# Designing a minibinder against nucleoid-associated protein DESAMIL20_827

Let's begin with a phenylalanine. It sits just after a pair of glycines near the N-terminus of our target, a large aromatic ring on a loop with very little else to hold. The target is the nucleoid-associated protein DESAMIL20_827 from Desulfurella, and the sequence here may be just one domain of it.

Target: MTKGFGGFDMNSLMSQAKKMQKEIERIQQEAAKEITQVSVGGGMITVSANGDGEVVEIKISKELLSDDVEMLEDLLLSGVNEAIRKAKEKVKEKMSALTGGISIPGL

Our starting binder is a helical miniprotein of 89 residues.

Starting design: SSMSFKEKLLVFVQLMRFLLEQAQDGDEGGLFDFSNFKNVEDLKKFFEELAEEFMKTFGIDDEEERKELNELSEKFFKVFAKLFEKARQ

A model of the two together, with the target as the first chain:
Amino acid sequence: MTKGFGGFDMNSLMSQAKKMQKEIERIQQEAAKEITQVSVGGGMITVSANGDGEVVEIKISKELLSDDVEMLEDLLLSGVNEAIRKAKEKVKEKMSALTGGISIPGL
Amino acid sequence: SSMSFKEKLLVFVQLMRFLLEQAQDGDEGGLFDFSNFKNVEDLKKFFEELAEEFMKTFGIDDEEERKELNELSEKFFKVFAKLFEKARQ
């Protein structure tokens, strides 16, 4: 005799899903802490961002501070956007590995 | 740090992959075994109830989000249904 839905206990399946939730949260938290650093302007500006897309450090060469402010602003925009993009791409790659090639919209 | 809907979908996909591995190994005593289903309609009912229980457990109450999760569940059901039919040959 079969027991309901092929003998499966939905509570056990949800317990397994909650374990997977905890593992995914752990992976996301670890990825969020990873620092990605980029250099622009031949190394005159370095920008560091984490996996949450937060910029955590900007270093500017003193030589650049005596230049035209528009040049500084352009290099900062470039460096910030690139650091955030790369940091988020690393997280996306880690999450994509978890799907095993199954497409999830927005992920 | 709170889970978005997209992250809940990832959990659901991981659960489905786990069940698929159980189904392809063919061993008894796992969390999923095709021999426990009489026909494909039994299998369909299982995925419908699994999706509902998942949405209840993970707090998915938005109508559009529930629709999207149910559509994903149906896609997985079709995969399992093909495997179920092959296992009966």

Every structure and outcome here is computed, and none is measured at the bench.

That phenylalanine is the target's F8. After it comes a helical stretch presenting M10, L13, M14, A17, M20, Q21 and I24, and the target's C-terminal end adds L98, I102 and I104. The binder's first helix meets both regions, while its second helix covers the target from F5 to Q21. All substitutions are in the binder, and each mutant is built on the running best and compared with it.

## V11T + K45Y + L50V + F58L

With V11T + K45Y + L50V + F58L, predicted affinity stays about where it is. Binder position 11, in the first helix, trades the target's A17 and I24 for M20 while keeping Q21. In the second helix, the new tyrosine rests against the target's F5, and the valine keeps M10 and L13. Leucine at 58 retains only Q21, giving up the target's A17 and K18. Gains and losses may cancel, and we keep the starting design.

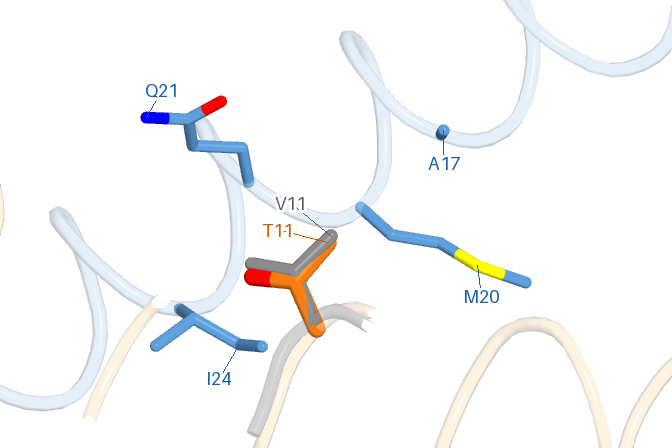
V11T, with the old side chain in gray, the new one in orange and the target's A17, M20, Q21 and I24 in blue. Here and below, any dashes link polar atoms that lie close in one sampled model; the text counts only contacts that most of the models share.

## L31F + D33S + F37M + K38E

The mutant L31F + D33S + F37M + K38E is predicted to bind about as well as the start. All four sit in a binder loop. Position 31 leaves the target's L13 and only grazes F5, while methionine at 37 settles against that same F5. Positions 33 and 38 have no lasting target contact before or after.

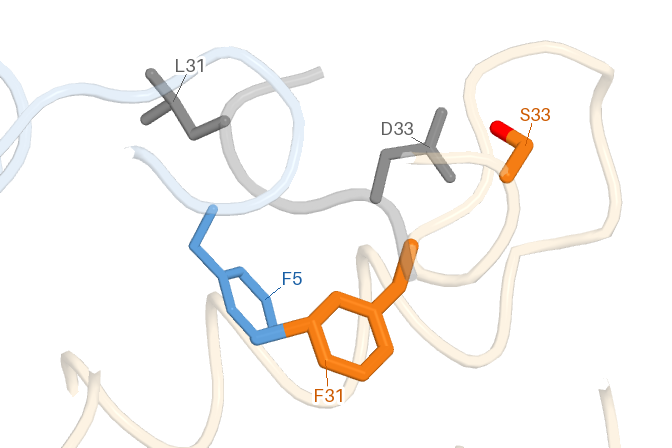
L31F and D33S near the target's F5, with the old binder laid onto the new pose.

## E49K

Alone, E49K leaves predicted binding essentially unchanged. This second-helix side chain moves from the target's F5 to M10. The charge reverses, but both partners are nonpolar, so the carbon stem that glutamate and lysine share is probably what they meet.

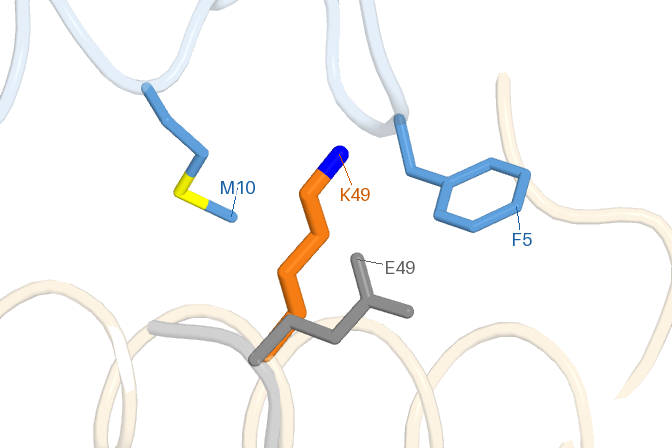
E49K beside the target's F5 and M10.

## D33L + K38E + L50Y + F54M

The combination D33L + K38E + L50Y + F54M is expected to reduce affinity. Leucine at 33 finds the target's G7 and F8, and position 38 stays out of contact. Tyrosine at 50 adds the target's M14 to M10 and L13, while methionine at 54 keeps M14 but loses A17.

The pose also shifts, and the binder's L9, L10 and V11 lose the target's I104, L98 and Q21, respectively. Reshaping the second helix's contact face may unsettle the first helix, though we cannot blame any one substitution.

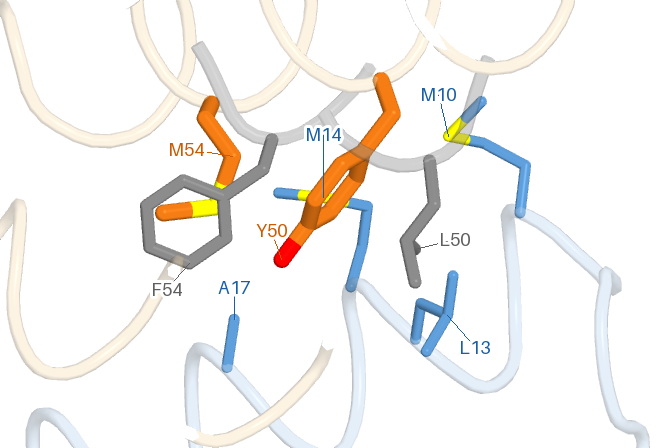
L50Y and F54M with the target's M10, L13, M14 and A17.

## E7R + V11S + F18H + F58H

For E7R + V11S + F18H + F58H, the prediction is far worse binding. No reliable arrangement of the complex emerges, so we can only ask what is given up. In the running best, the binder's E7 hydrogen-bonds to the target's Q28, and the binder's V11, F18 and F58 together cover the target helix from Q16 to I24. Making those three hydrophobic side chains polar at once plausibly removes too much nonpolar surface, although the arginine could contribute too.

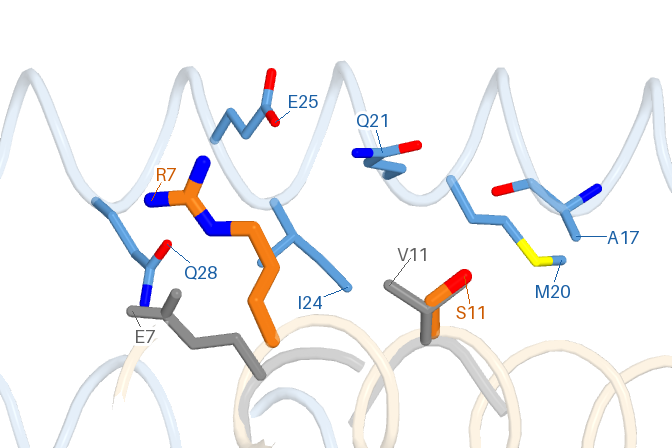
V11S and E7R, laid onto the earlier design's pose, with the target's A17, M20, Q21, I24, E25 and Q28.

## L10I

Predicted affinity holds steady with L10I. This first-helix position bridges the target's two regions. Leucine touches the target's I24, L98 and I104, and isoleucine keeps the first two while exchanging I104 for M95 and L107. Either isomer seems to suit this hydrophobic spot.

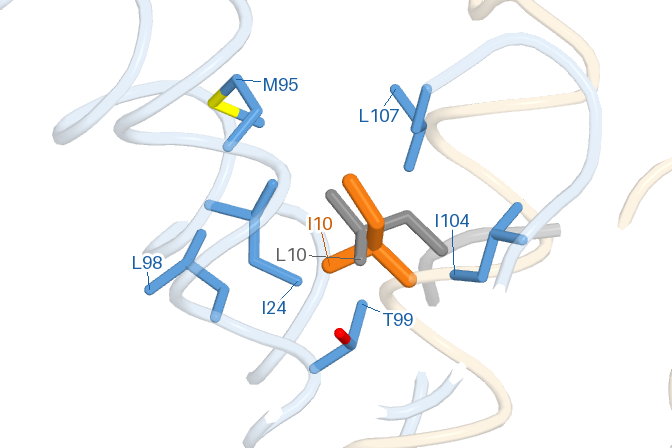
L10I among the target's I24, M95, L98, T99, I104 and L107.

## G30N

G30N makes no appreciable difference to predicted binding. Neither glycine nor asparagine at this binder loop position stays in touch with the target. Elsewhere the binder's R17 loses the target's I102, at no evident cost.

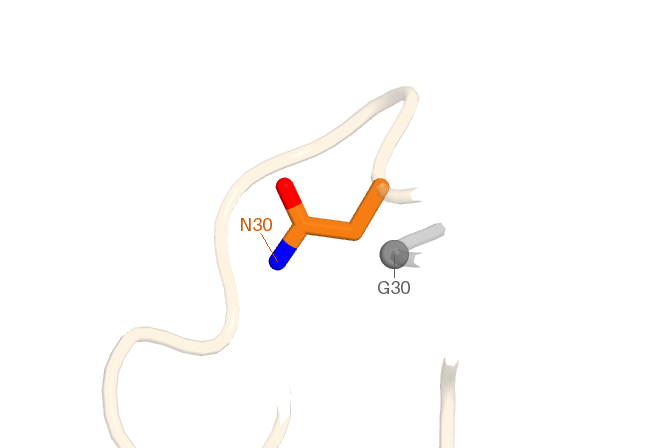
G30N, with no target residue close enough to be drawn.

## E71K

With E71K, the binder is expected to hold on about as well as before. Position 71, in the third helix, has no persistent target contact with either charge, which probably explains the indifference.

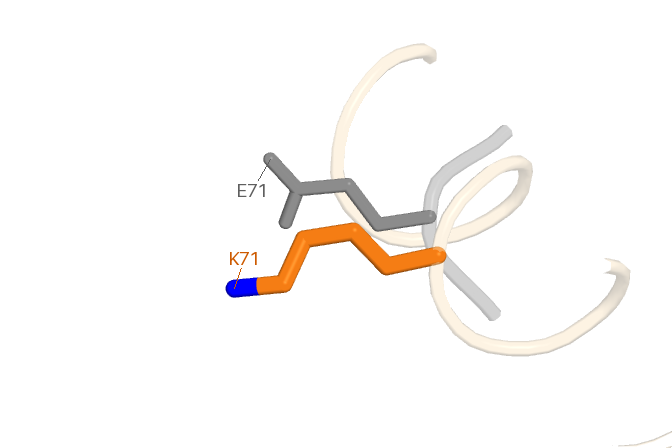
E71K, with no target residue near enough to show.

## L31F

Taken by itself, L31F is predicted to be neutral. The binder's leucine lies against the target's L13, and the new ring goes to F8 instead. Pairing aromatic rings is attractive, but here it seems only to replace one hydrophobic contact with another.

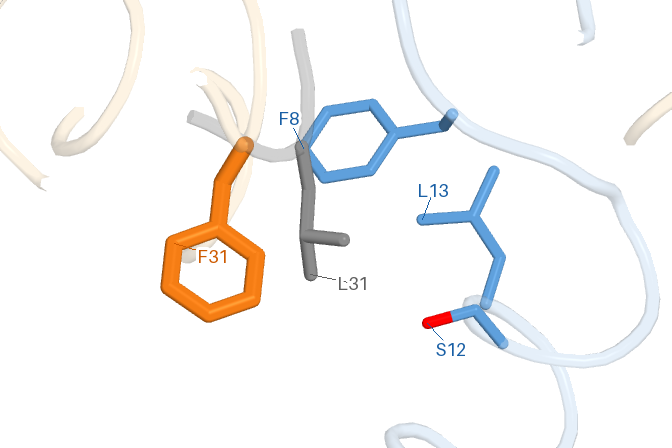
L31F with the target's F8, S12 and L13.

## L50T

The L50T mutant has much the same predicted affinity as the start. The smaller, more polar side chain keeps the target's L13 and loses M10. Meanwhile the binder's L15 and L19 pick up the target's L13, perhaps compensating. The starting design remains the running best.

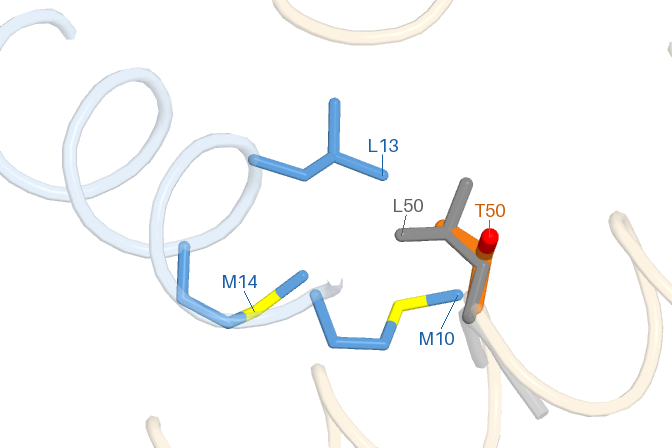
L50T with the target's M10, L13 and M14.

## K6I + L10I + V11T + E49K

Together, K6I + L10I + V11T + E49K are expected to enhance affinity. Isoleucine at 6 keeps the target's G106 and adds L107. Isoleucine at 10 retains I24, L98 and I104 while gaining the target's M95 and L107. Threonine at 11 leaves the target's A17 and I24 for M20, keeping Q21, and lysine at 49 again moves from F5 to M10. The hydrogen bond between the binder's E7 and the target's Q28 disappears.

A reasonable reading is that the two isoleucines enclose the target's hydrophobic tail more fully. But L10I and E49K are each neutral alone, and the other two are never isolated, so the credit belongs to the set. All four go forward as the new running best.

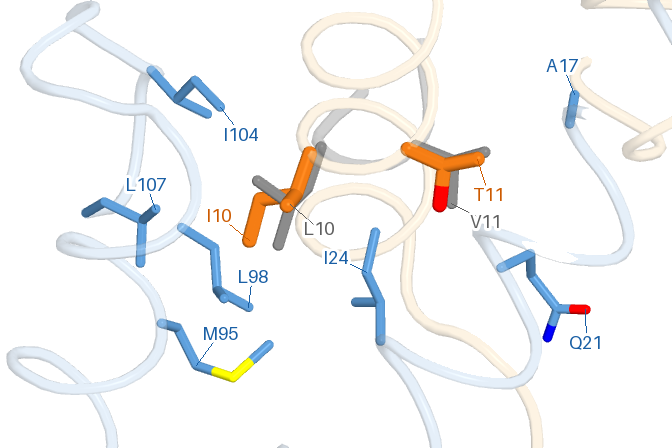
L10I and V11T with the target's A17, Q21, I24, M95, L98, I104 and L107.

## M3L

On this background, M3L leaves expected affinity about level. At the start of the binder's first helix, methionine touches the target's Q21, whereas leucine merely brushes Q28. The contact with Q21 appears dispensable.

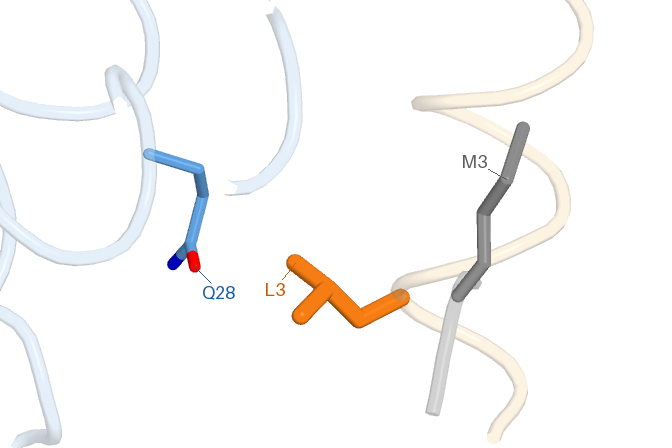
M3L near the target's Q28, with the old binder laid onto the new pose.

## S2W + I6A + E7M + L31F

We see no clear change in predicted binding from S2W + I6A + E7M + L31F. Tryptophan near the binder's N-terminus reaches the target's K92 and G106, while alanine at 6 lets go of G106 and keeps L107. Methionine at 7 spreads from the target's Q28 onto I24, E25 and M95, and phenylalanine at 31 meets F8. Shrinking position 6 might offset the added surface, but this mutant cannot separate those effects.

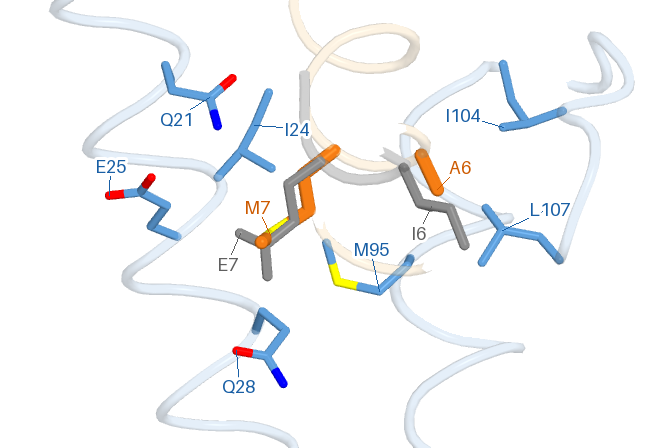
E7M and I6A with the target's Q21, I24, E25, Q28, M95, I104 and L107.

## E7Q + L31P + F37W + K49Q

The mutant E7Q + L31P + F37W + K49Q is predicted to match the running best, roughly speaking. Glutamine at 7 hydrogen-bonds to the target's Q21 and Q28 and touches I24 and E25. Position 31, now proline, forms a backbone hydrogen bond with the target's G6. Tryptophan at 37 swaps the target's F8 for F5, and glutamine at 49 nearly loses M10. New hydrogen bonds need not pay, since polar groups give up water to make them.

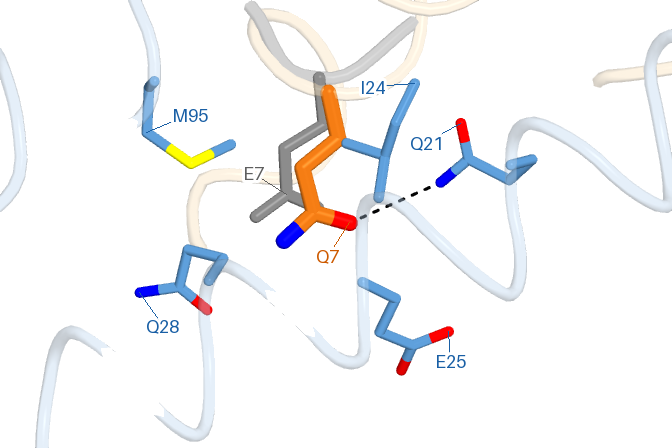
E7Q with the target's Q21, I24, E25, Q28 and M95.

## E7L

The single substitution E7L is predicted to bind better. Where glutamate touches only the target's Q28, leucine also lies against I24 and E25. The binder's T11 gains a hydrogen bond to the target's Q21, while the binder's M3 and I10 lose Q21 and I104, respectively.

Leucine probably helps by covering I24 and the carbon stems of its polar neighbours, and by removing a negative charge near the target's E25. Methionine and glutamine also reach those residues and remove that charge without a net gain, so either leucine's shape matters or their companion substitutions mask a benefit. E7L joins the running best.

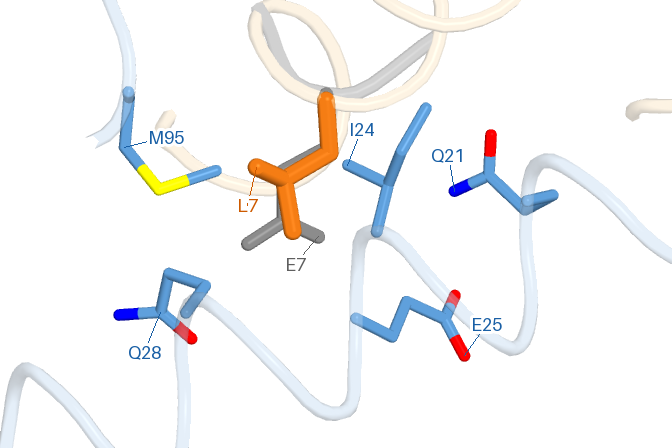
E7L with the target's Q21, I24, E25, Q28 and M95.

## N36D

Adding N36D has little effect on expected affinity. In the binder's loop, asparagine skims the target's G6, while aspartate contacts K3 and F8. An acid beside a lysine looks appealing, but on a presumably mobile loop it may be worth little.

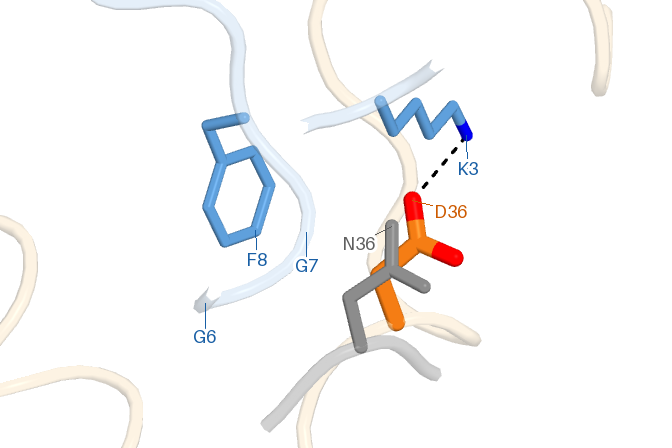
N36D with the target's K3, G6, G7 and F8.

## L7M + L9Y + I10L + T57A

With L7M + L9Y + I10L + T57A, the design is predicted to bind worse. Methionine at 7 keeps leucine's partners. Tyrosine at 9 keeps the target's I104, adds P105 and hydrogen-bonds to the backbone of S103. Position 57 stays on the target's M14 but now meets K18 through a backbone hydrogen bond. Leucine at 10 loses the target's L107, and the binder's I6 shifts from G106 to I104.

A poorer fit around the target's tail is possible, but the contacts do not clearly explain the drop. We keep the running best.

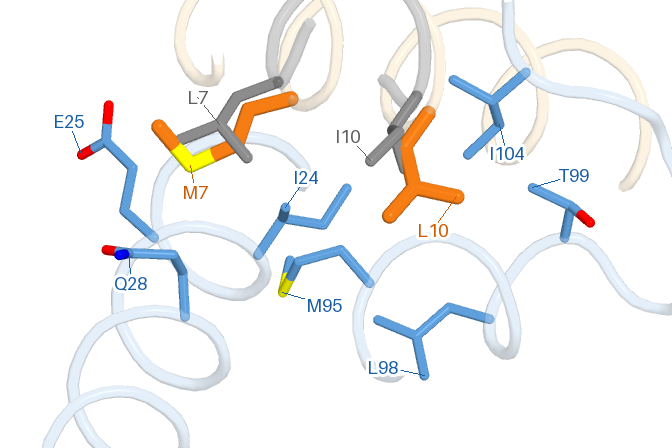
I10L and L7M with the target's I24, E25, Q28, M95, L98, T99 and I104.

## I6T + L15F + R17Y + G29L

Predicted binding comes out about even for I6T + L15F + R17Y + G29L. Threonine at 6 keeps the target's G106 and L107 and hydrogen-bonds to the backbone of P105. Phenylalanine at 15 lies along the target helix from L13 to M20, which leucine only grazes. Tyrosine at 17 moves a hydrogen bond from the target's L98 backbone to that of T99, and position 29 loses its faint contact with F5. A fuller-looking interface need not score as a stronger one.

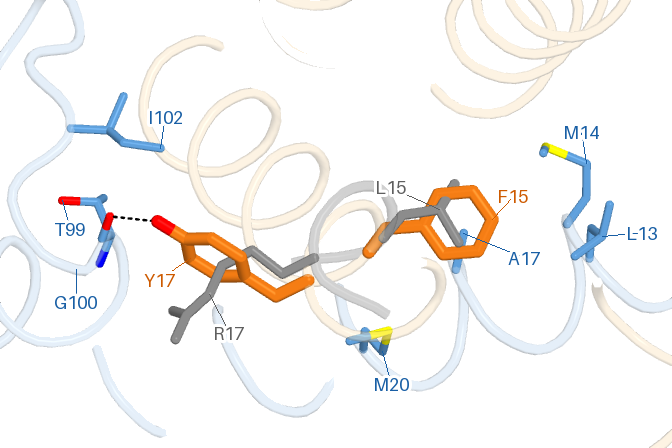
L15F and R17Y with the target's L13, M14, A17, M20, T99, G100 and I102.

## K8Q

K8Q is expected to leave affinity much as it is. Both side chains at this first-helix position make only glancing contact with the target's Q21, so the lost charge probably has little to act on.

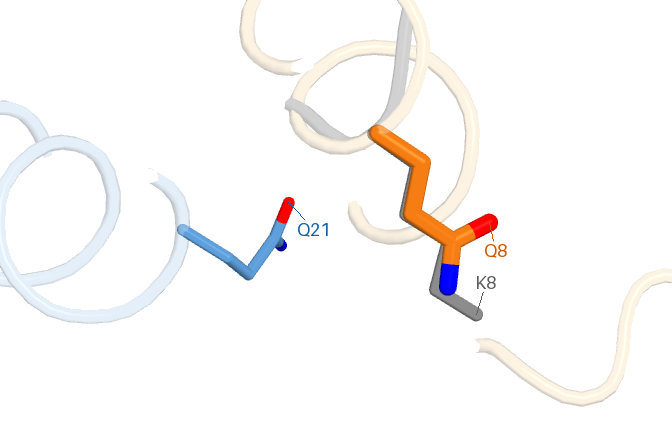
K8Q beside the target's Q21.

## What this target wants from a binder

The best design overall carries K6I + E7L + L10I + V11T + E49K. It is predicted to bind far better than the start, with a confidently modelled interface.

Final design: SSMSFILKLITFVQLMRFLLEQAQDGDEGGLFDFSNFKNVEDLKKFFEKLAEEFMKTFGIDDEEERKELNELSEKFFKVFAKLFEKARQ

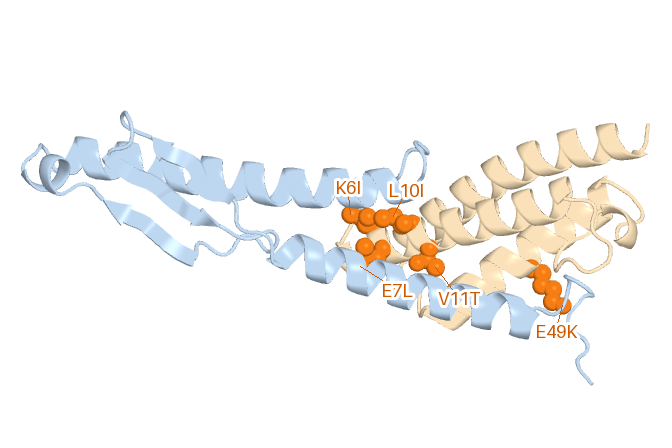
The whole final complex, with the target in pale blue, the binder in pale orange and the side chains that differ from the start as orange spheres.

The predictions favor a first helix with an aliphatic face that spans the target's two regions. The clearest evidence is for leucine at binder position 7, against the target's I24, E25 and Q28. Isoleucines at 6 and 10 cover the target's L107, with position 10 also reaching I24, M95 and L98, although position 6 tolerates smaller residues in some combinations. Polar groups fit where they have partners: the binder's T11 bonds to the target's Q21, and the binder's Q14 and R17 to the backbone of the target's L98.

Along the target's N-terminal helix, the predictions favor keeping the binder's F18, F46, F54 and F58 as a hydrophobic cover from M10 to Q21. They argue against making positions 11, 18 and 58 polar together, and suggest caution about reshaping 50 and 54 together, though both warnings come from mutants with other substitutions. As for the target's F8, where we began, it ends up against the binder's F32, F37 and F46, and further changes to the binder loop around it bring no predicted gain.